Researcher: The target is a helix-turn-helix protein from Evansella, possibly a single domain: MNTKPVLNFSLGKIIRLRRVSKGMKQETLAELADIDVSYISEIETGKRNPTYNVLYHLARALDTYPSEISKEVELDVYDKLEKHS

The starting nanobody, numbered sequentially along its chain, is: QVQLQESGGGLVQAGGSLRLSCAASGRPISSLTMGWFRQAPGKEREFVAAIDGSTGNTYDADSVKGRFAISRDNAKNTVYLQMNSLKPEDTAVYYCAAEDDGRYYVPPDGWDYWGQGTQVTVSS

Predicted structure:
């Protein structure tokens, strides 16, 4: 089973929703997290997984913790994933 | 194909309350992320609130946090925006929007479907 699209889309959605809730543009988030705006765009569209280091900086820029983002992803995807058999 | 129809807009005095509705058709709202946006005259459209269809988690813009609440009724396939403590600055056209939770293509702003909008006017 390939979980990559489900996880990538969920993570990207949650990062985007947290960003827009704070009234931030992608460029602003990129500046605060010290990464390229193209990397933000790829994460938010589900095209790229962030490293944990990048996730940590994104979480700080969004005034939260990596654990809170991870928890939201787990809740979003839990029922969409089947156990590997 | 999803169609969205807003209702419940109108004229209300500052400090008052209003509840907007967005009826969805074509797909269950439990399979969508539903949201509200607004656009005041001469301003860019801004995010107001969203609810994740699968988890029920909500996201509120900082500008409305504590005053507005998004909710839903899956049986009626409808989302709501409860707006309390309204201010003249909340005057805008309010749009319902939806995005597909399982899509493999993402628009730049992330929202696939839009309603026609409903006017909210808050008088001082």
């Amino acid at each position: 089973m390939n979980t990559k699209p489900v996880l990538n889309f969920s993570l990207g959605k949650i990062i985007r929703l947290r960003r827009v809730s704070k009234g931030m543009k992608q460029e602003t988030l990129a500046e605060l997290a010290d990464i390229d705006v193209s990397y933000i765009s790829e994460i938010e569209t589900g095209k790229r997984n962030p490293t944990y280091n990048v996730l940590y900086h994104l979480a700080r820029a969004l005034d939260t913790y990596p654990s809170e983002i991870s928890k939201e992803v787990e809740l979003d995807v839990y029922d969409k994933l089947e156990k590997h058999s | 194909q999803v169609q969205l129809q807003e209702s419940g807009g109108g004229l209300v005095q500052a400090g008052g309350s209003l509840r907007l509705s967005c009826a969805a058709s074509g797909r269950p709202i439990s399979s969508l992320t539903m949201g509200w946006f607004r656009q005041a005259p001469g301003k860019e459209r801004e995010f107001v609130a969203a609810i994740d269809g699968s988890t029920g988690n909500t996201y509120d813009a900082d500008s409305v946090k504590g005053r507005f609440a998004i909710s839903r009724d899956n049986a009626k396939n409808t989302v709501y925006l409860q707006m309390n403590s309204l201010k003249p600055e909340d005057t805008a056209v309010y749009y319902c929007a939806a995005e597909d939770d399982g899509r493999y293509y993402v628009p730049p702003d992330g929202w696939d479907y839009w309603g026609q909008g409903t006017q909210v006017t808050v008088s001082s």

Modeller: All structures and binding effects here are computed predictions, not measurements.

Researcher: Does Glu99Trp, in the binder's CDR3, help or hurt?

Modeller: Neither, by prediction. Glu99 forms a salt bridge with target Arg16, whereas tryptophan rests against target Lys13. Binder Asp101 loses its bridge to target Lys80, but binder Pro107 gains a backbone hydrogen bond to Arg16. These exchanges may cancel, and the starting design remains the baseline.

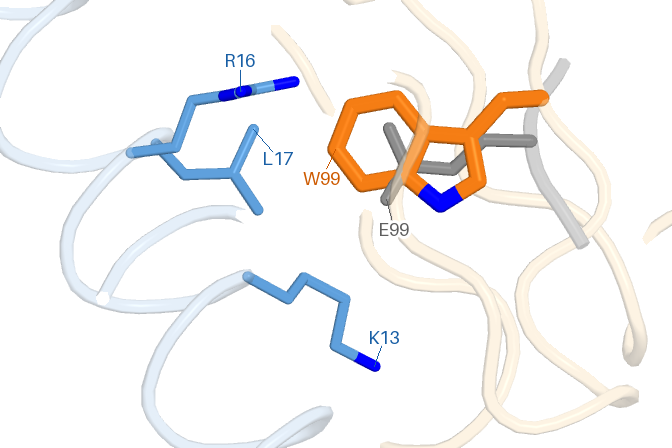
Glu99Trp near target Lys13, Arg16 and Leu17, with the old side chain gray, the new one orange and target residues blue. Throughout, dashed lines are the polar contacts of just the one model drawn; a bond that most other predictions lack is treated as absent in the text.

Researcher: How would Tyr59Leu in CDR2, with Gly110Asp in CDR3, change engagement with the target?

Modeller: Predicted engagement weakens greatly, and the mutant has no reliable placement. Tyr59 lies against target Leu17 and hydrogen-bonds to target Glu72, a bond leucine's side chain cannot make. Gly110 only grazes target Arg16. Either mutation could be responsible.

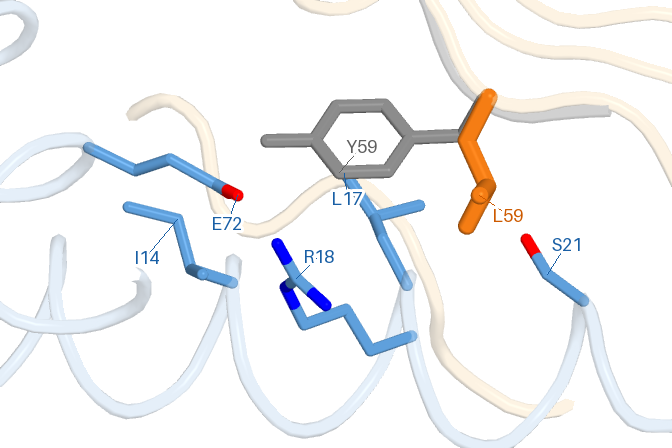
Tyr59Leu, overlaid on the earlier pose, near target Leu17, Arg18 and Glu72.

Researcher: Would the binder bind better or worse after Tyr104Glu in CDR3?

Modeller: Better, in the prediction. Tyrosine leans on target Pro5 and Phe9, while glutamate merely brushes Phe9. Reduced contact doesn't explain the gain, though it suggests the ring is dispensable. This mutant becomes the baseline.

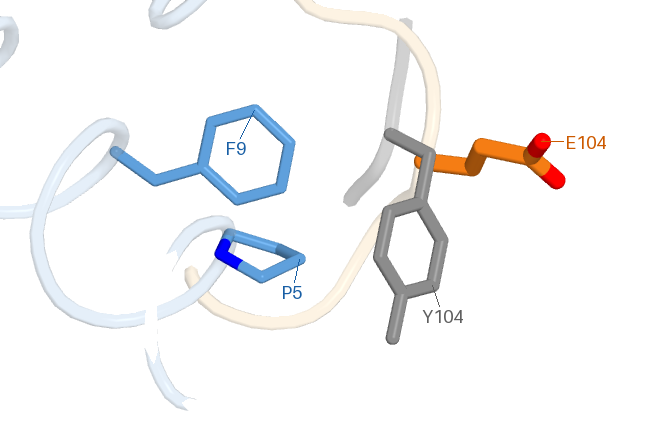
Tyr104Glu beside target Pro5 and Phe9.

Researcher: Do Asp109Ser and Gly110Tyr, both in CDR3, help or hurt?

Modeller: Neither, as modelled. Position 109 loses its backbone hydrogen bond to target Arg16, while Tyr110 settles against that arginine and hydrogen-bonds to the backbone of target Glu44. Elsewhere, binder Asp62 gains a salt bridge to target Lys22, but binder Thr33 loses its hydrogen bond to target Lys13. The trade looks even, so the baseline stays.

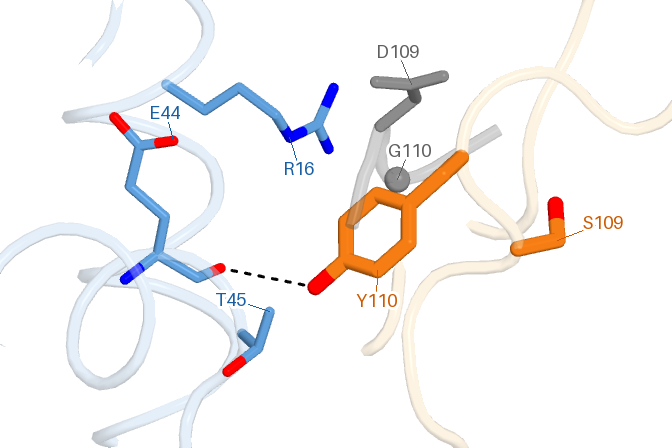
Asp109Ser and Gly110Tyr near target Arg16, Glu44 and Thr45.

Researcher: How would Ala50Gly and Thr55Asp in CDR2 affect engagement?

Modeller: They are predicted to weaken it sharply, leaving no dependable pose. Ala50 skims target Leu17, and Thr55 sits against target Leu75 and Asp76. Aspartate there might repel Asp76, or glycine might loosen the backbone, but the pair can't separate these possibilities.

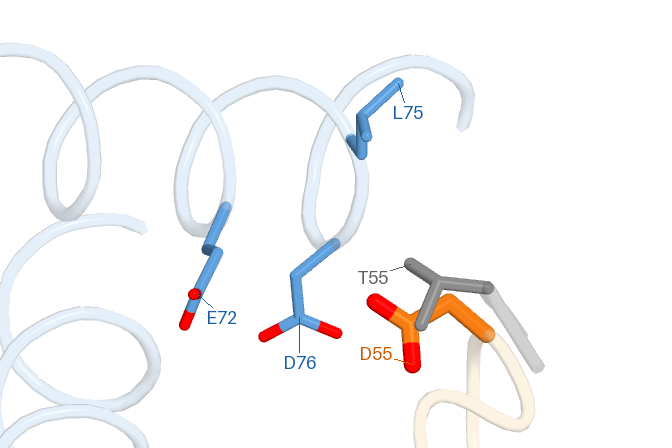
Thr55Asp near target Glu72, Leu75 and Asp76.

Researcher: Is binding better or worse with Thr33Ile in CDR1 plus Tyr59Leu?

Modeller: Far worse, by prediction, again without a trustworthy pose. Both mutations remove a hydroxyl group, from residues that hydrogen-bond to target Lys13 and Glu72 respectively. Both mutants carrying Leu59 fare badly, which casts suspicion on it without isolating it.

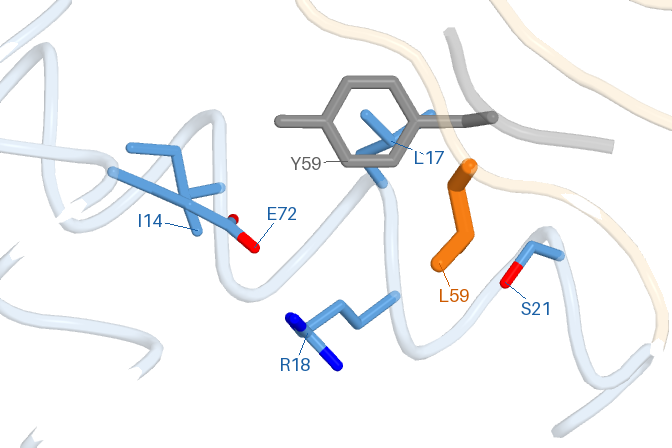
Tyr59Leu near target Ile14, Leu17 and Glu72.

Researcher: Does Ala50Val alone help or hurt?

Modeller: It hurts predicted binding badly. Valine presses on target Leu17, which alanine hardly reaches. However, binder Phe47 loses contact with Leu17, Thr33 its hydrogen bond to target Lys13, and Thr55 its contact with target Leu75. The branched side chain may be wedging its neighbours away from the target.

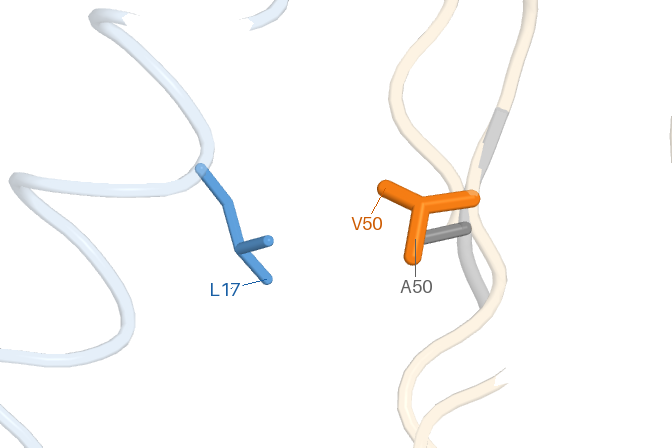
Ala50Val beside target Leu17.

Researcher: How would Asp52Ser in CDR2, with Glu104Gly, change engagement?

Modeller: Predicted engagement is essentially unchanged. Asp52 bridges to target Lys13 but also sits near the like-charged target Asp76, and serine only brushes both. Losing an attraction and a repulsion together may balance out. Gly104 grazes target Phe9, as glutamate does. Neither mutation is kept.

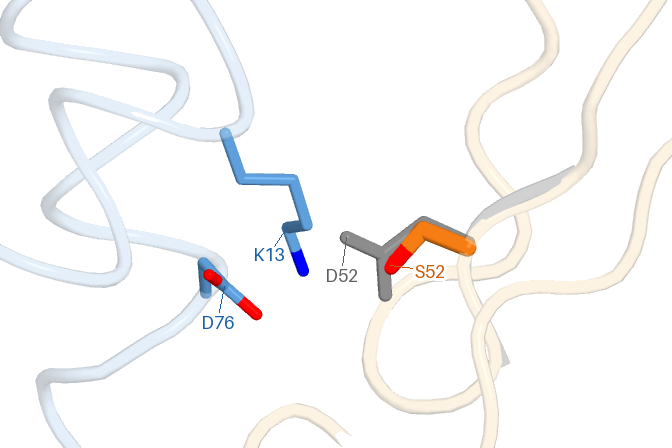
Asp52Ser near target Lys13 and Asp76.

Researcher: Would binding be better or worse after Asp52Gln and Glu99Ile?

Modeller: Better, according to the model. Gln52 lightly touches target Lys13, Ile14 and Asp76, giving up both the salt bridge and the repulsion. Ile99 keeps glutamate's contact with Lys13 but not its bridge to target Arg16, which gains a hydrogen bond from binder Pro108's backbone. Binder Thr33 also settles against Lys13, whose long hydrocarbon stem may suit uncharged neighbours. Neither mutation can be credited alone, and both join the baseline.

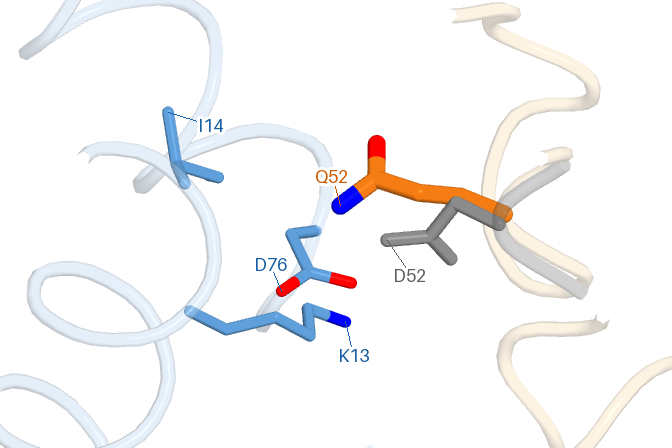
Asp52Gln near target Lys13, Ile14 and Asp76.

Researcher: Do Thr33Tyr and, in CDR2, Asn57Ser help or hurt?

Modeller: They hurt considerably in the prediction. Tyr33 lies against target Lys13 and Leu17 but lacks threonine's hydrogen bond to Lys13. The binder shifts, and its framework loses two contacts: Phe47 with target Leu17, and binder Glu44's salt bridge with target Lys25. Neither residue at 57 holds a lasting contact, so the bulky ring is the likelier cause.

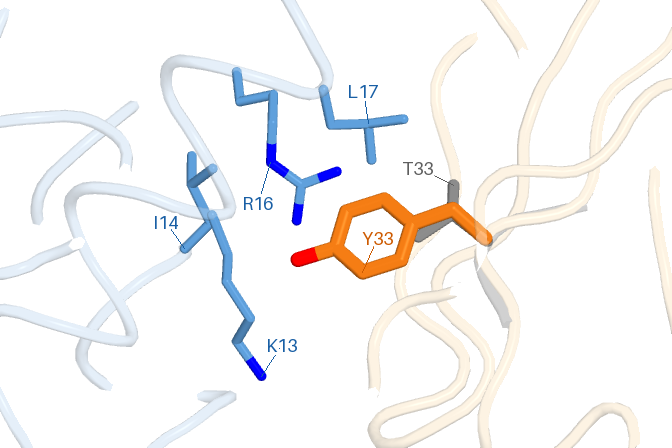
Thr33Tyr near target Lys13, Arg16 and Leu17, with the old binder overlaid on the new pose.

Researcher: What does Arg103Gln in CDR3 do to engagement?

Modeller: It leaves modelled engagement about the same. Both side chains just skim target Phe9, so the positive charge seems to contribute little here. Arg103 stays.

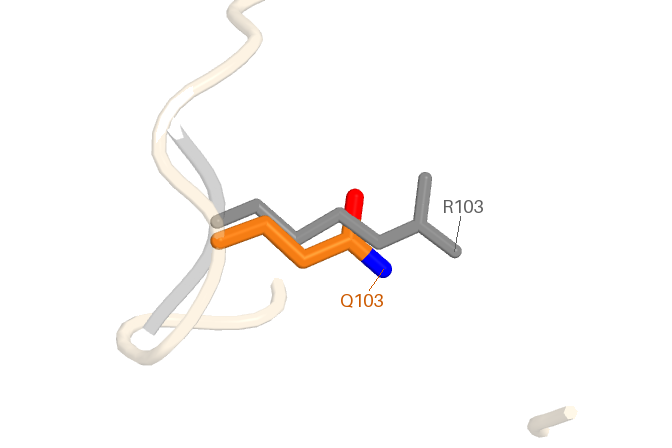
Arg103Gln, with no target residue close enough to be drawn.

Researcher: Would the binder do better or worse with Asp101Glu in CDR3?

Modeller: Worse, the prediction says. Glutamate keeps the salt bridge to target Lys13, the backbone hydrogen bond to target Lys80 and the unfavorable closeness to target Asp76. But binder Thr33 no longer rests against Lys13, and Pro108 loses its bond to target Arg16. The extra methylene may nudge the loop out of place.

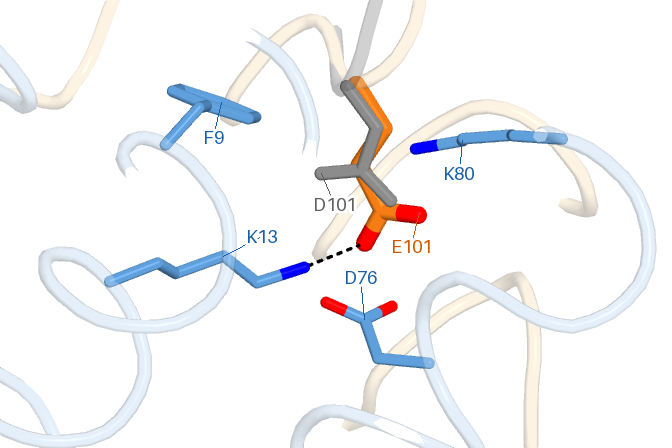
Asp101Glu among target Phe9, Lys13, Asp76 and Lys80.

Researcher: Do Asn57Arg and, in CDR3, Val106Ala help or hurt?

Modeller: They help predicted binding. Where asparagine has no stable partner, Arg57 reaches target Glu72 and forms a salt bridge, despite the nearby positive charge of target Arg18. Ala106 gives up valine's contact with target Phe9, but stays against target Thr45 and adds a backbone-to-backbone hydrogen bond with it. Binder Gln52, Arg103 and Tyr105 gain contact with target Lys13, Phe9 and Gly46 respectively. The bridge, a closer-fitting loop or both could explain the gain. The pair enters the baseline.

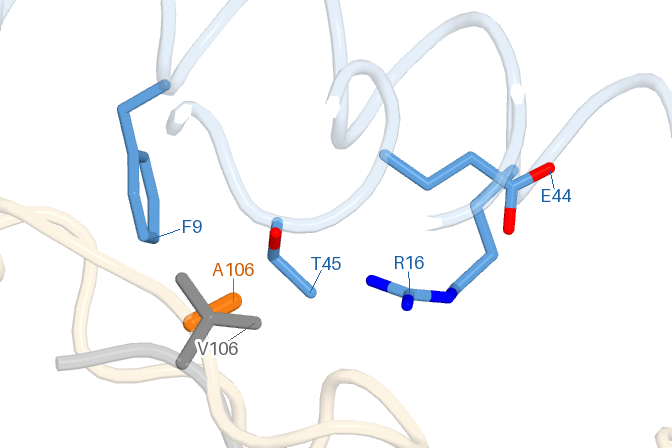
Val106Ala near target Phe9, Glu44 and Thr45.

Researcher: How would Asp100Trp and Glu104Val in CDR3 alter engagement?

Modeller: Expected engagement falls steeply, and no convincing pose emerges. In the baseline, Asp100 hardly meets target Phe9, while Glu104 now rests on target Pro5. Replacing two acids with hydrophobic residues might reshape the loop, but these light contacts don't identify the cause.

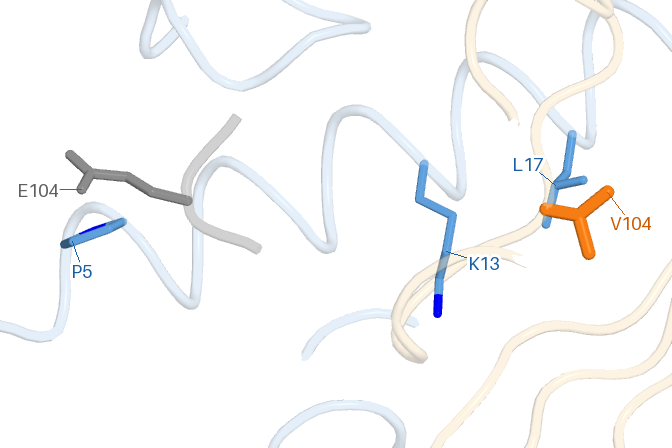
Glu104Val, overlaid on the earlier pose, with target Pro5, Lys13 and Leu17.

Researcher: Is binding better or worse after Glu104Asp and Asp109Ser?

Modeller: Neither, it is predicted to be similar. The shorter acid still lies against target Pro5, and position 109 goes from grazing target Arg16 to bonding with it through the backbone. Both positions appear to accept small polar residues. The baseline is unchanged.

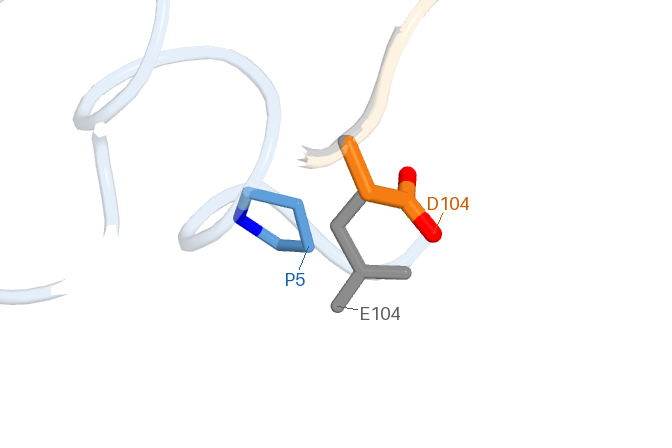
Glu104Asp beside target Pro5.

Researcher: Do Pro108Val and Gly110Lys in CDR3 help or hurt?

Modeller: They hurt heavily, as computed. Val108 contacts target Phe9, but the backbone hydrogen bond from 108 to target Arg16 disappears. Lys110, like glycine, only brushes Arg16, though it brings a like charge. Binder Gln52, Glu104 and Tyr105 lose their contacts with target Lys13, Pro5 and Gly46, suggesting a wider disturbance that either mutation could cause.

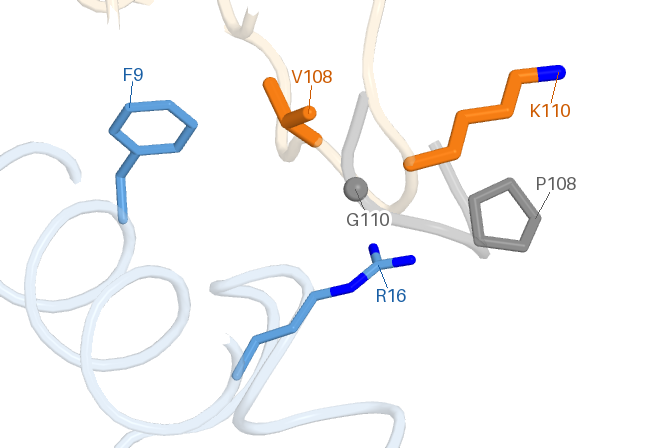
Pro108Val and Gly110Lys near target Phe9 and Arg16, with the old binder overlaid on the new pose.

Researcher: How would Pro108Ser change engagement?

Modeller: Predicted engagement holds steady. Serine preserves the backbone hydrogen bond to target Arg16, so that bond may matter more than proline's ring. The baseline keeps Pro108.

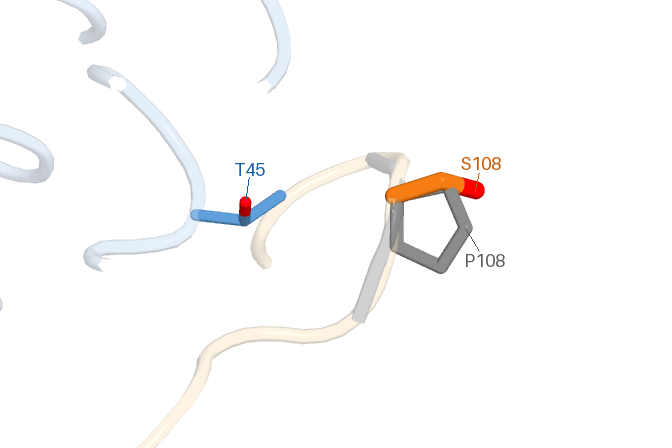
Pro108Ser near target Thr45.

Researcher: Which design is best overall?

Modeller: The baseline carrying Asp52Gln, Asn57Arg, Glu99Ile, Tyr104Glu and Val106Ala. It is predicted to bind far better than the starting design, and its interface is modelled with confidence.

Its sequence is: QVQLQESGGGLVQAGGSLRLSCAASGRPISSLTMGWFRQAPGKEREFVAAIQGSTGRTYDADSVKGRFAISRDNAKNTVYLQMNSLKPEDTAVYYCAAIDDGREYAPPDGWDYWGQGTQVTVSS

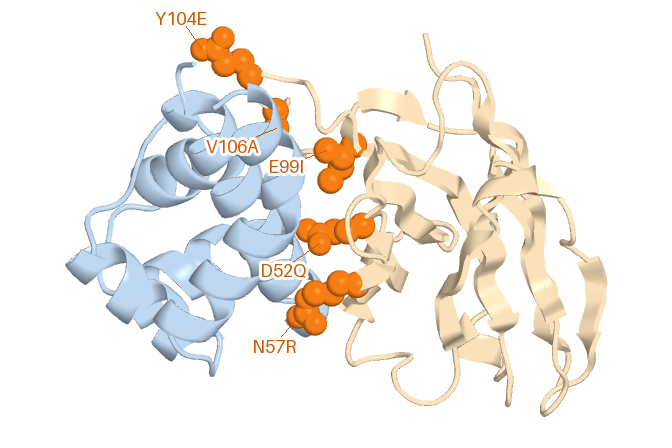
The final complex, with the target pale blue, the binder pale orange and side chains that differ from the start as orange spheres.

Researcher: What does this target want from a binder?

Modeller: The predictions favor a close fit along the target helix bearing Lys13 and Leu17. Lys13 takes a hydrogen bond from binder Thr33, a salt bridge from the short acid Asp101, and uncharged packing from Gln52 and Ile99. Leu17 is covered by the binder's aromatic Phe47, Tyr59 and Trp111, with small Ala50 apparently leaving them room.

On the acidic side, target Glu72 pairs with binder Arg57 and Tyr59, and target Asp76 with the hydrogen-bonding Ser54. In CDR3, the predictions favor backbone bonds from a small residue at 106 to target Thr45 and from 108 to target Arg16, and glutamate over tyrosine at 104.

They disfavor valine at 50 and a longer acid at 101. On weaker evidence from paired mutations, they also argue against bulk at 33, an acid at 55, leucine at 59, and hydrophobic residues at both 100 and 104. An added contact seems worthwhile only if the surrounding ones largely survive.